A protein surface that mixes nonpolar side chains with charged ones poses a chemical problem: a binder must cover the former without stranding the latter away from water or a polar partner. Here an antibody Fv was mutated against such a site, formed by helices, strands and loops of a GP-PDE domain-containing protein from the Terrabacteria group. All structures and binding outcomes came from a predictive model, and none was measured.

Target sequence, possibly a single domain: MPLISDNWMLHFRWMGDGPMPDDERMKLRGIVERAHRQGQRVRFWATPDAPGRARDAVWTEVLRAGVDYINTDDLGGLRQFLLQHDPAPSAPHR

Starting Fv: VH: QVQLQESGPGLVKPSETLSLTCSISGVSINKNIWSWIRQSPGKGLEWIGYIYGKDNTNYNPSLKSRLTISVDTSKNQFSLKITSVTAADTAVYYCASWSNSSGKITVYWGQGTPVTVSS VL: EIVLTQSPATLSVSPGGRASLSCRASQSDGDDLSWYQQKPGQAPRLVIYGTSYRATDISPRFSGSRSGTDFNLTISRMQSGDFAVYFCQQREIGSVTFGQGTKLEIK

Folding the sequences together gives this model.
Amino acid sequence: MPLISDNWMLHFRWMGDGPMPDDERMKLRGIVERAHRQGQRVRFWATPDAPGRARDAVWTEVLRAGVDYINTDDLGGLRQFLLQHDPAPSAPHR
Amino acid sequence: QVQLQESGPGLVKPSETLSLTCSISGVSINKNIWSWIRQSPGKGLEWIGYIYGKDNTNYNPSLKSRLTISVDTSKNQFSLKITSVTAADTAVYYCASWSNSSGKITVYWGQGTPVTVSS
Amino acid sequence: EIVLTQSPATLSVSPGGRASLSCRASQSDGDDLSWYQQKPGQAPRLVIYGTSYRATDISPRFSGSRSGTDFNLTISRMQSGDFAVYFCQQREIGSVTFGQGTKLEIK
């Protein structure tokens, strides 16, 4: 499966502080939908990765949008997050 | 206060390697997305690629086989190498940075450095 | 790969007038289109990002819009500093492309 991968900060201004703006949420979901129609997988890097509300908020939105891989230096934290939020979790990616 | 400055040879022979450096001041190289963009005489802009951190790169697919973008953290610099150059690589080369600071988008540019590929 | 086609290639406008520059994308790229201004001998300058958001310190005389895959930059009350070449840019994942430019010149 072809992978498309890019830096989050190039595409999004929201870094997990407060609710994701509606226009950025729709953009994220559109990116994933277009990639999947073309048989591609999606990964973003440079998302917030310090434990806390901002990271959890971004992880929640990317999981809900169907992003295929989550980059993190905290694999244990991601595993625990996925067990709580995703019955078919995305693969951790480092 | 953030400043970018390209440096490198202005003339490169065909089949040789184009090598440029971008010196950064006013911000740490670890903070931003660092890009190379070129502009052909009389033509539009072409994105070459970018690097984030030490080795996270994305390259223009049309140039990818000939490109290397790398970082020297100790000098706060990043560089571009394009191998096997031809006249089609003659352009003004810019380094640039996309900065997202608390939702405020700023794009910083160097002043550009002309590179000519000629015998 | 998204191809951006700008029109017209050159647009002549009197000072004080209104300019409308077009950028057509070959396929939908969402709302992630930017506009840059470039004056002779200078690097490009970001004017609009995300289709319609003005960059820092850009006059409200500049506005961006879209209809389907057609994007427009509008400049009202043209001033001497607005005569330049304008490029549109899209940033789909893993792909960054620019339009070929529109030269905005004094009539």

Numbering ran sequentially along each chain. HC and LC mark the antibody's heavy and light chains, and all other residues belong to the target.

The first variant combined HC S101K in CDR-H3 with LC G30Y in CDR-L1. Neither original residue had assignable contacts, because the starting Fv could not be placed reliably. The variant ranked higher and became the current lead. HC K101 made no consistent contact and LC Y30 only grazed R34, which did little to explain the gain, and neither mutation could be credited alone.

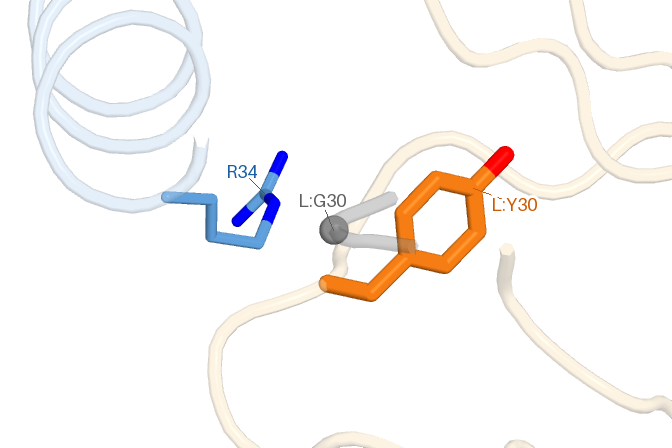
LC G30Y beside target R34, with the old side chain gray, the new one orange and target residues blue, as in all close-ups. Here and below, any dashes link polar atoms that lie close in one sampled model; a bond that most other predictions lack is treated as absent in the text.

LC D32I replaced a CDR-L1 aspartate that lay against K27 and formed a salt bridge with it. Computed binding fell sharply, and no dependable pose remained. Isoleucine probably left the lysine facing a hydrocarbon where it had previously had a polar partner.

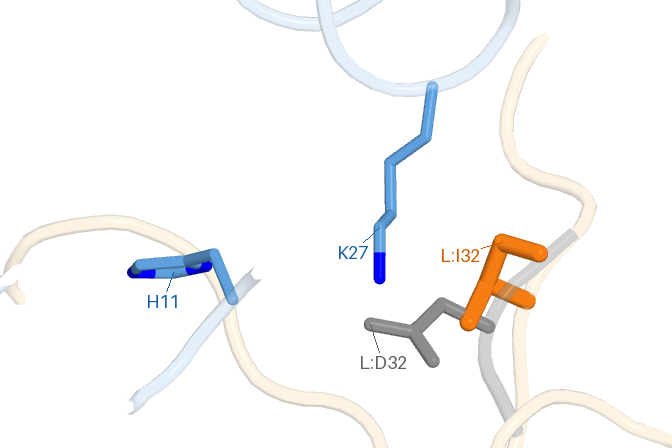
LC D32I with target H11 and K27, the variant superimposed on the earlier design's pose.

In CDR-L3, LC R91G removed an arginine that hydrogen-bonded to the L10 backbone. This variant was predicted to bind much more weakly and could not be positioned with confidence. Glycine may have both emptied space at the interface and loosened the loop.

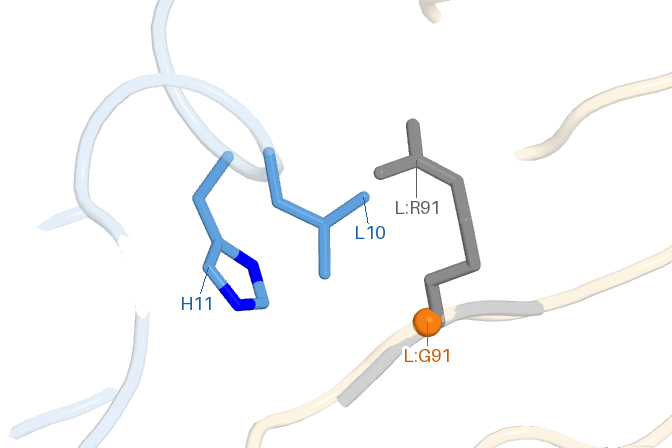
LC R91G with target L10 and H11.

HC I33V/N58M/N100T altered each heavy-chain CDR. HC I33 had packed against N7 and L10, HC N58 had brushed S5 and D6, and HC N100 had rested on M9 while hydrogen-bonding to the M9 and F12 backbone. The variant ranked far lower and lacked a reliable pose. Disturbed packing or backbone recognition was a plausible cause, but the mutations' effects could not be separated.

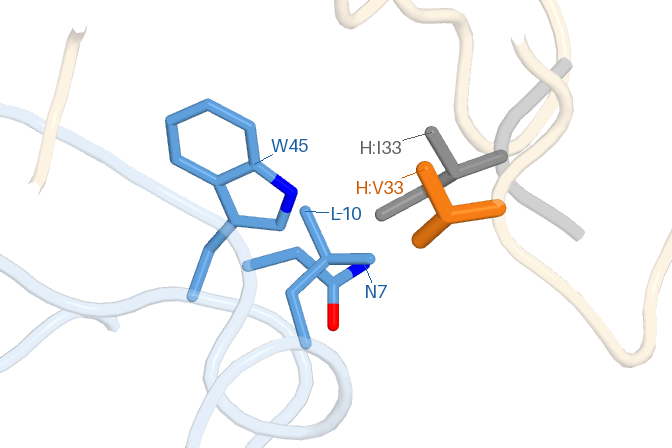
HC I33V with target N7, L10 and W45.

LC Y53D changed a CDR-L2 tyrosine that lay against R13 and hydrogen-bonded to R13 and D23. It was predicted to weaken binding. The aspartate formed a salt bridge with R13, but the tyrosine's contacts disappeared, as did HC I105 packing on R13. An exposed ion pair apparently did not make up for the ring's coverage of the arginine.

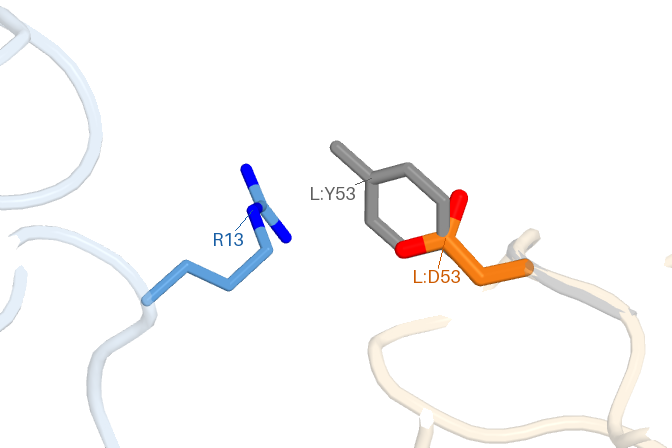
LC Y53D with target R13, the old binder superimposed on the new pose.

HC W98L substituted a CDR-H3 tryptophan that contacted L10 and hydrogen-bonded to the M9 backbone. Computed binding went down. Leucine still reached L10 but made no hydrogen bond, while HC N100 lost its packing on M9, and HC I105 and LC Y49 lost theirs on R13. The surrounding loops may have settled differently, although the contacts identified no single cause.

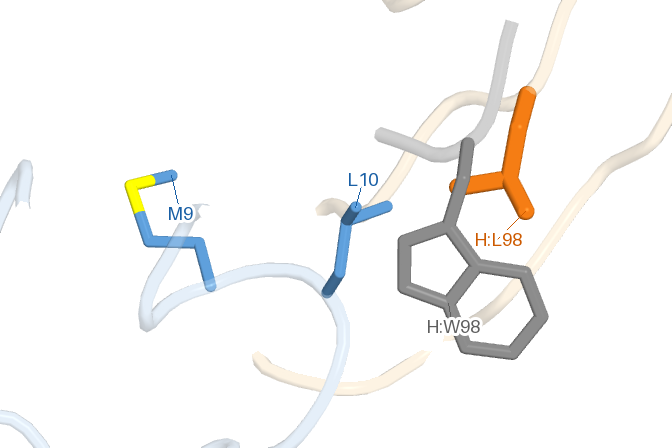
HC W98L with target M9 and L10.

LC Y30F/D32M/R91Y replaced the residues that grazed R34, paired with K27 and bonded to the L10 backbone, respectively. By the model, this variant was far less likely to bind, and its placement was uncertain. The result echoed the earlier mutations of LC D32 and LC R91, without showing which change was responsible.

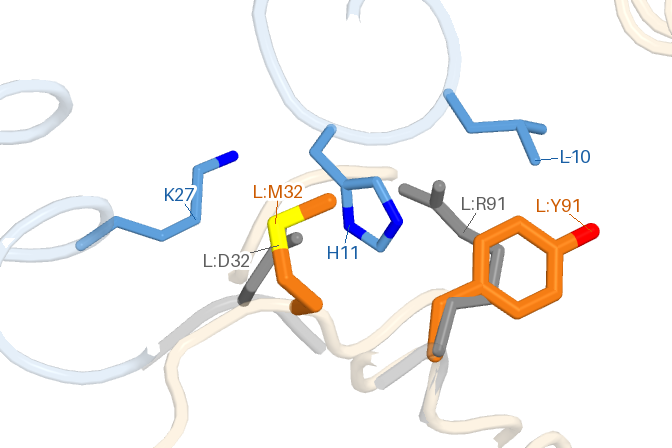
LC D32M/R91Y with target L10, H11 and K27, the variant superimposed on the earlier design's pose.

LC I93L rearranged a CDR-L3 side chain that touched I4, S5, D6, I31 and F44. The variant was predicted to bind more tightly and became the current lead. Leucine gave up S5 and added H11 and V42. New hydrogen bonds joined HC Y50 to the N7 backbone and the LC G94 backbone to D6, while HC Y52 shifted from W45 to A46. Branching farther from the backbone probably let leucine fit this largely hydrophobic patch better.

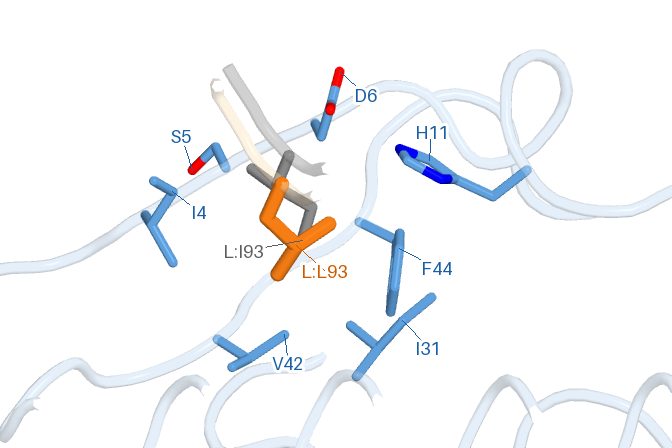
LC I93L with target I4, S5, D6, H11, I31, V42 and F44.

HC W98H revisited the tryptophan that contacted L10 and bonded to the M9 backbone. The ranking was essentially unchanged, and the mutation was not retained. Histidine preserved both interactions, and HC I33 gained contact with M9, suggesting that a smaller ring sufficed.

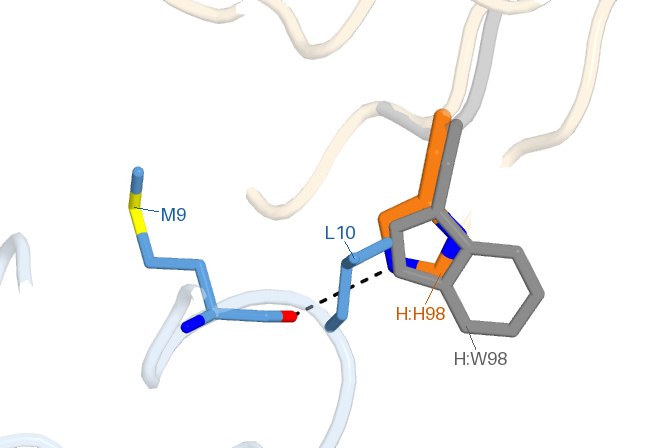
HC W98H with target M9 and L10.

HC W98Y placed tyrosine at the same M9 and L10 contact. Computed binding held about level, so the current lead stayed. Tyrosine packed on L10 without bonding to M9, implying that this hydrogen bond was dispensable and that its absence alone did not account for the leucine result.

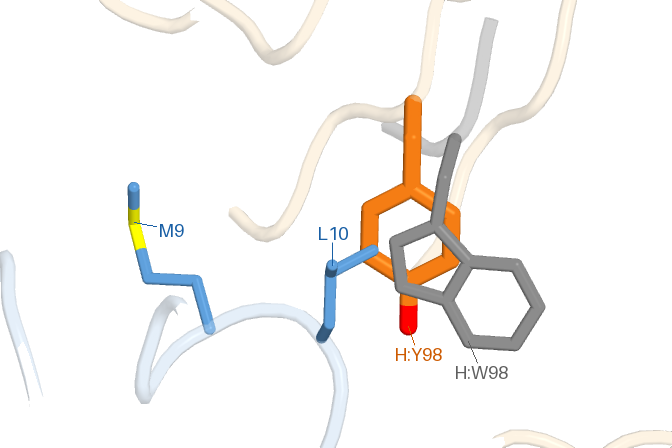
HC W98Y with target M9 and L10.

HC N100S shortened the asparagine that lay on M9 and hydrogen-bonded to the M9 and F12 backbone. The variant ranked much lower. Serine touched R13 instead, and LC Y53 lost its packing and hydrogen bond there, although HC I33 picked up M9. The small hydroxyl probably could not bridge backbone groups as the amide had, which was also consistent with the earlier threonine-containing variant.

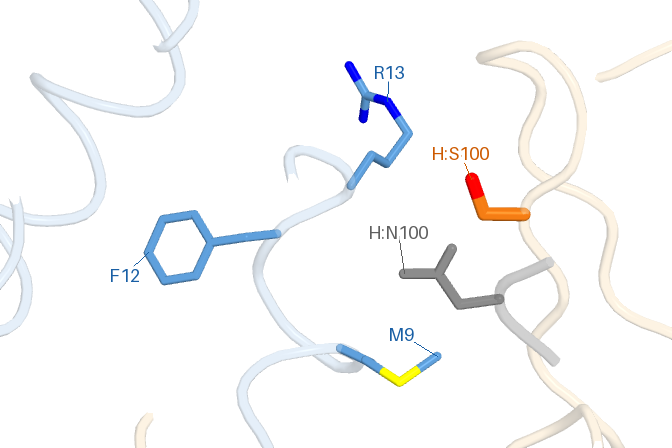
HC N100S with target M9, F12 and R13.

In CDR-H2, HC N56K exchanged an asparagine that rested against W45. The mutation was predicted to strengthen binding and was carried forward. Lysine also packed on W45, so the contacts left the gain unexplained, though a long cationic side chain may suit an indole ring better.

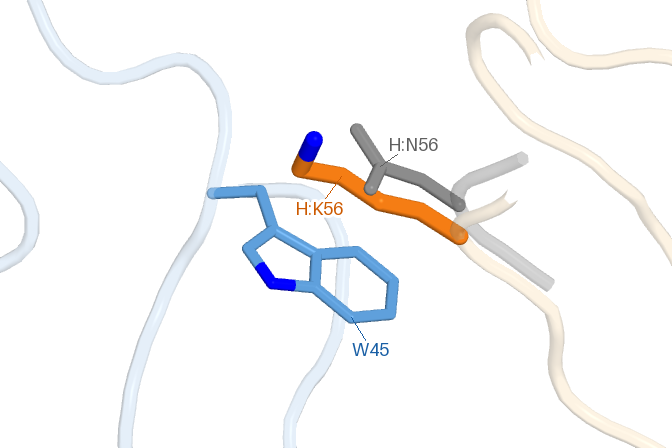
HC N56K with target W45.

HC W98H was then combined with LC D32E/V96T. The tryptophan had engaged M9 and L10, the aspartate had paired with K27, and the CDR-L3 valine had made no persistent contact. Computed binding went up, making this the current lead. HC H98 kept the tryptophan's interactions and LC T96 remained out of steady contact. LC E32 touched K27 without a salt bridge, and packed against and hydrogen-bonded to H11. HC I33, HC Y50 and LC Y30 gained packing on M9, L10 and G30, respectively, whereas LC R91 lost its bond to L10, and HC Y50 and LC L93 no longer packed on D6. Glutamate's longer reach may have helped, but its contribution was not isolated.

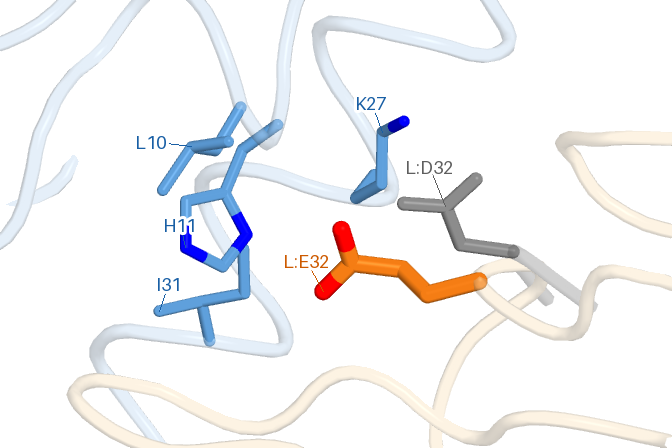
LC D32E with target L10, H11, K27 and I31.

HC Y52F removed the hydroxyl from a CDR-H2 tyrosine then lying on W45 and A46. Predicted binding was little changed, and the tyrosine was kept. Phenylalanine contacted only A46, suggesting that neither the hydroxyl nor this W45 contact contributed much.

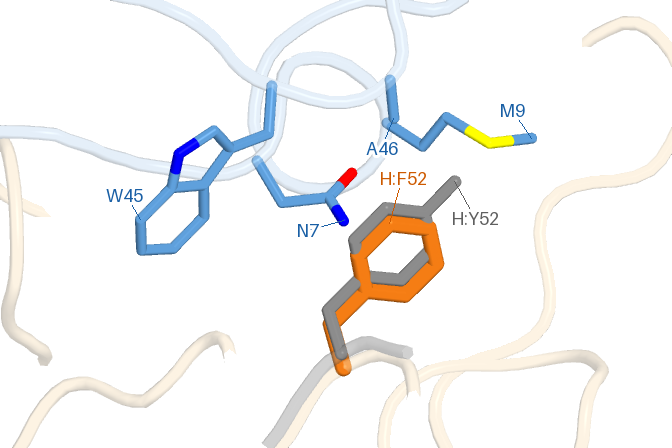
HC Y52F with target N7, M9, W45 and A46.

HC H98I was paired with LC S95N. The histidine had contacted L10 and bonded to the M9 backbone, while the CDR-L3 serine had skimmed D6. The variant ranked about equal and was not adopted. HC I98 retained only the L10 packing, and LC N95 still skimmed D6. LC L93 regained D6, and LC E32 formed a salt bridge with R13 but approached the like-charged D23. HC I105 lost R13, and LC Y53 lost its hydrogen bonds. These shifts may have offset one another.

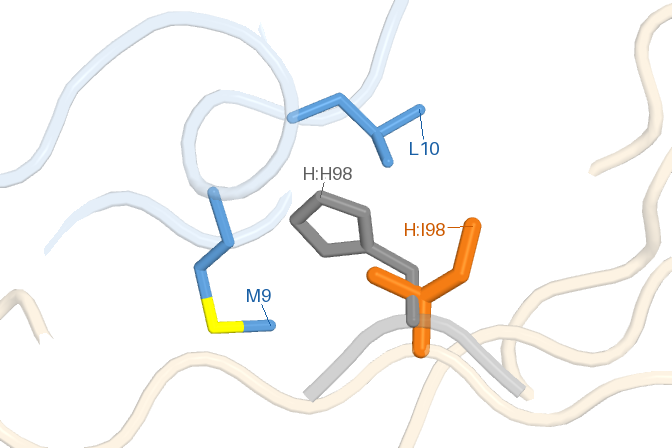
HC H98I with target M9 and L10.

The best design overall carried HC N56K/W98H/S101K and LC G30Y/D32E/I93L/V96T. It ranked far higher than the starting Fv and had a confidently predicted interface.

Final Fv: VH: QVQLQESGPGLVKPSETLSLTCSISGVSINKNIWSWIRQSPGKGLEWIGYIYGKDKTNYNPSLKSRLTISVDTSKNQFSLKITSVTAADTAVYYCASHSNKSGKITVYWGQGTPVTVSS VL: EIVLTQSPATLSVSPGGRASLSCRASQSDYDELSWYQQKPGQAPRLVIYGTSYRATDISPRFSGSRSGTDFNLTISRMQSGDFAVYFCQQRELGSTTFGQGTKLEIK

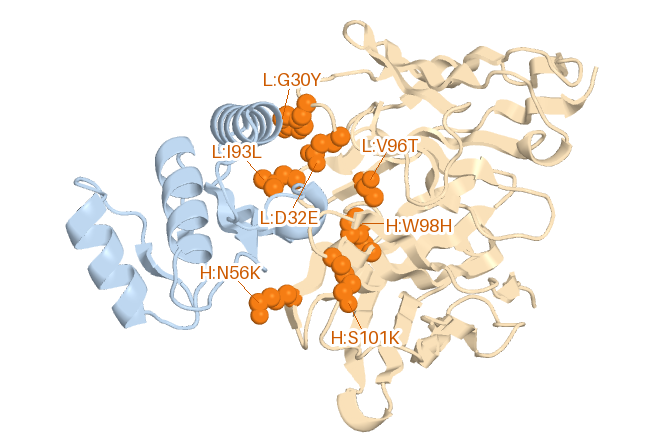
The final complex, with the target pale blue, the binder pale orange and side chains that differ from the start as orange spheres.

The predictions favored an amide at HC 100 to engage the M9 and F12 backbone, leucine at LC 93 against I4, I31, V42 and F44, and tyrosine at LC 53 over R13. They also favored a carboxylate at LC 32 near H11 and K27, arginine at LC 91 beside L10 and H11, and lysine at HC 56 on W45. HC 98 accepted tryptophan, histidine or tyrosine against L10, and isoleucine in a double mutant, but leucine ranked lower. In the final model, HC I33, Y50 and N58 covered the stretch from S5 to L10, LC Y30 lay along the helix from K27 to R34, and acidic LC D29 and E92 paired with R34, the former also with R37, although none of these was tested alone. The changes to avoid, by these predictions, were shortening HC N100, stripping LC R91 of its side chain, making LC 32 hydrophobic and trading the LC Y53 ring for a charge.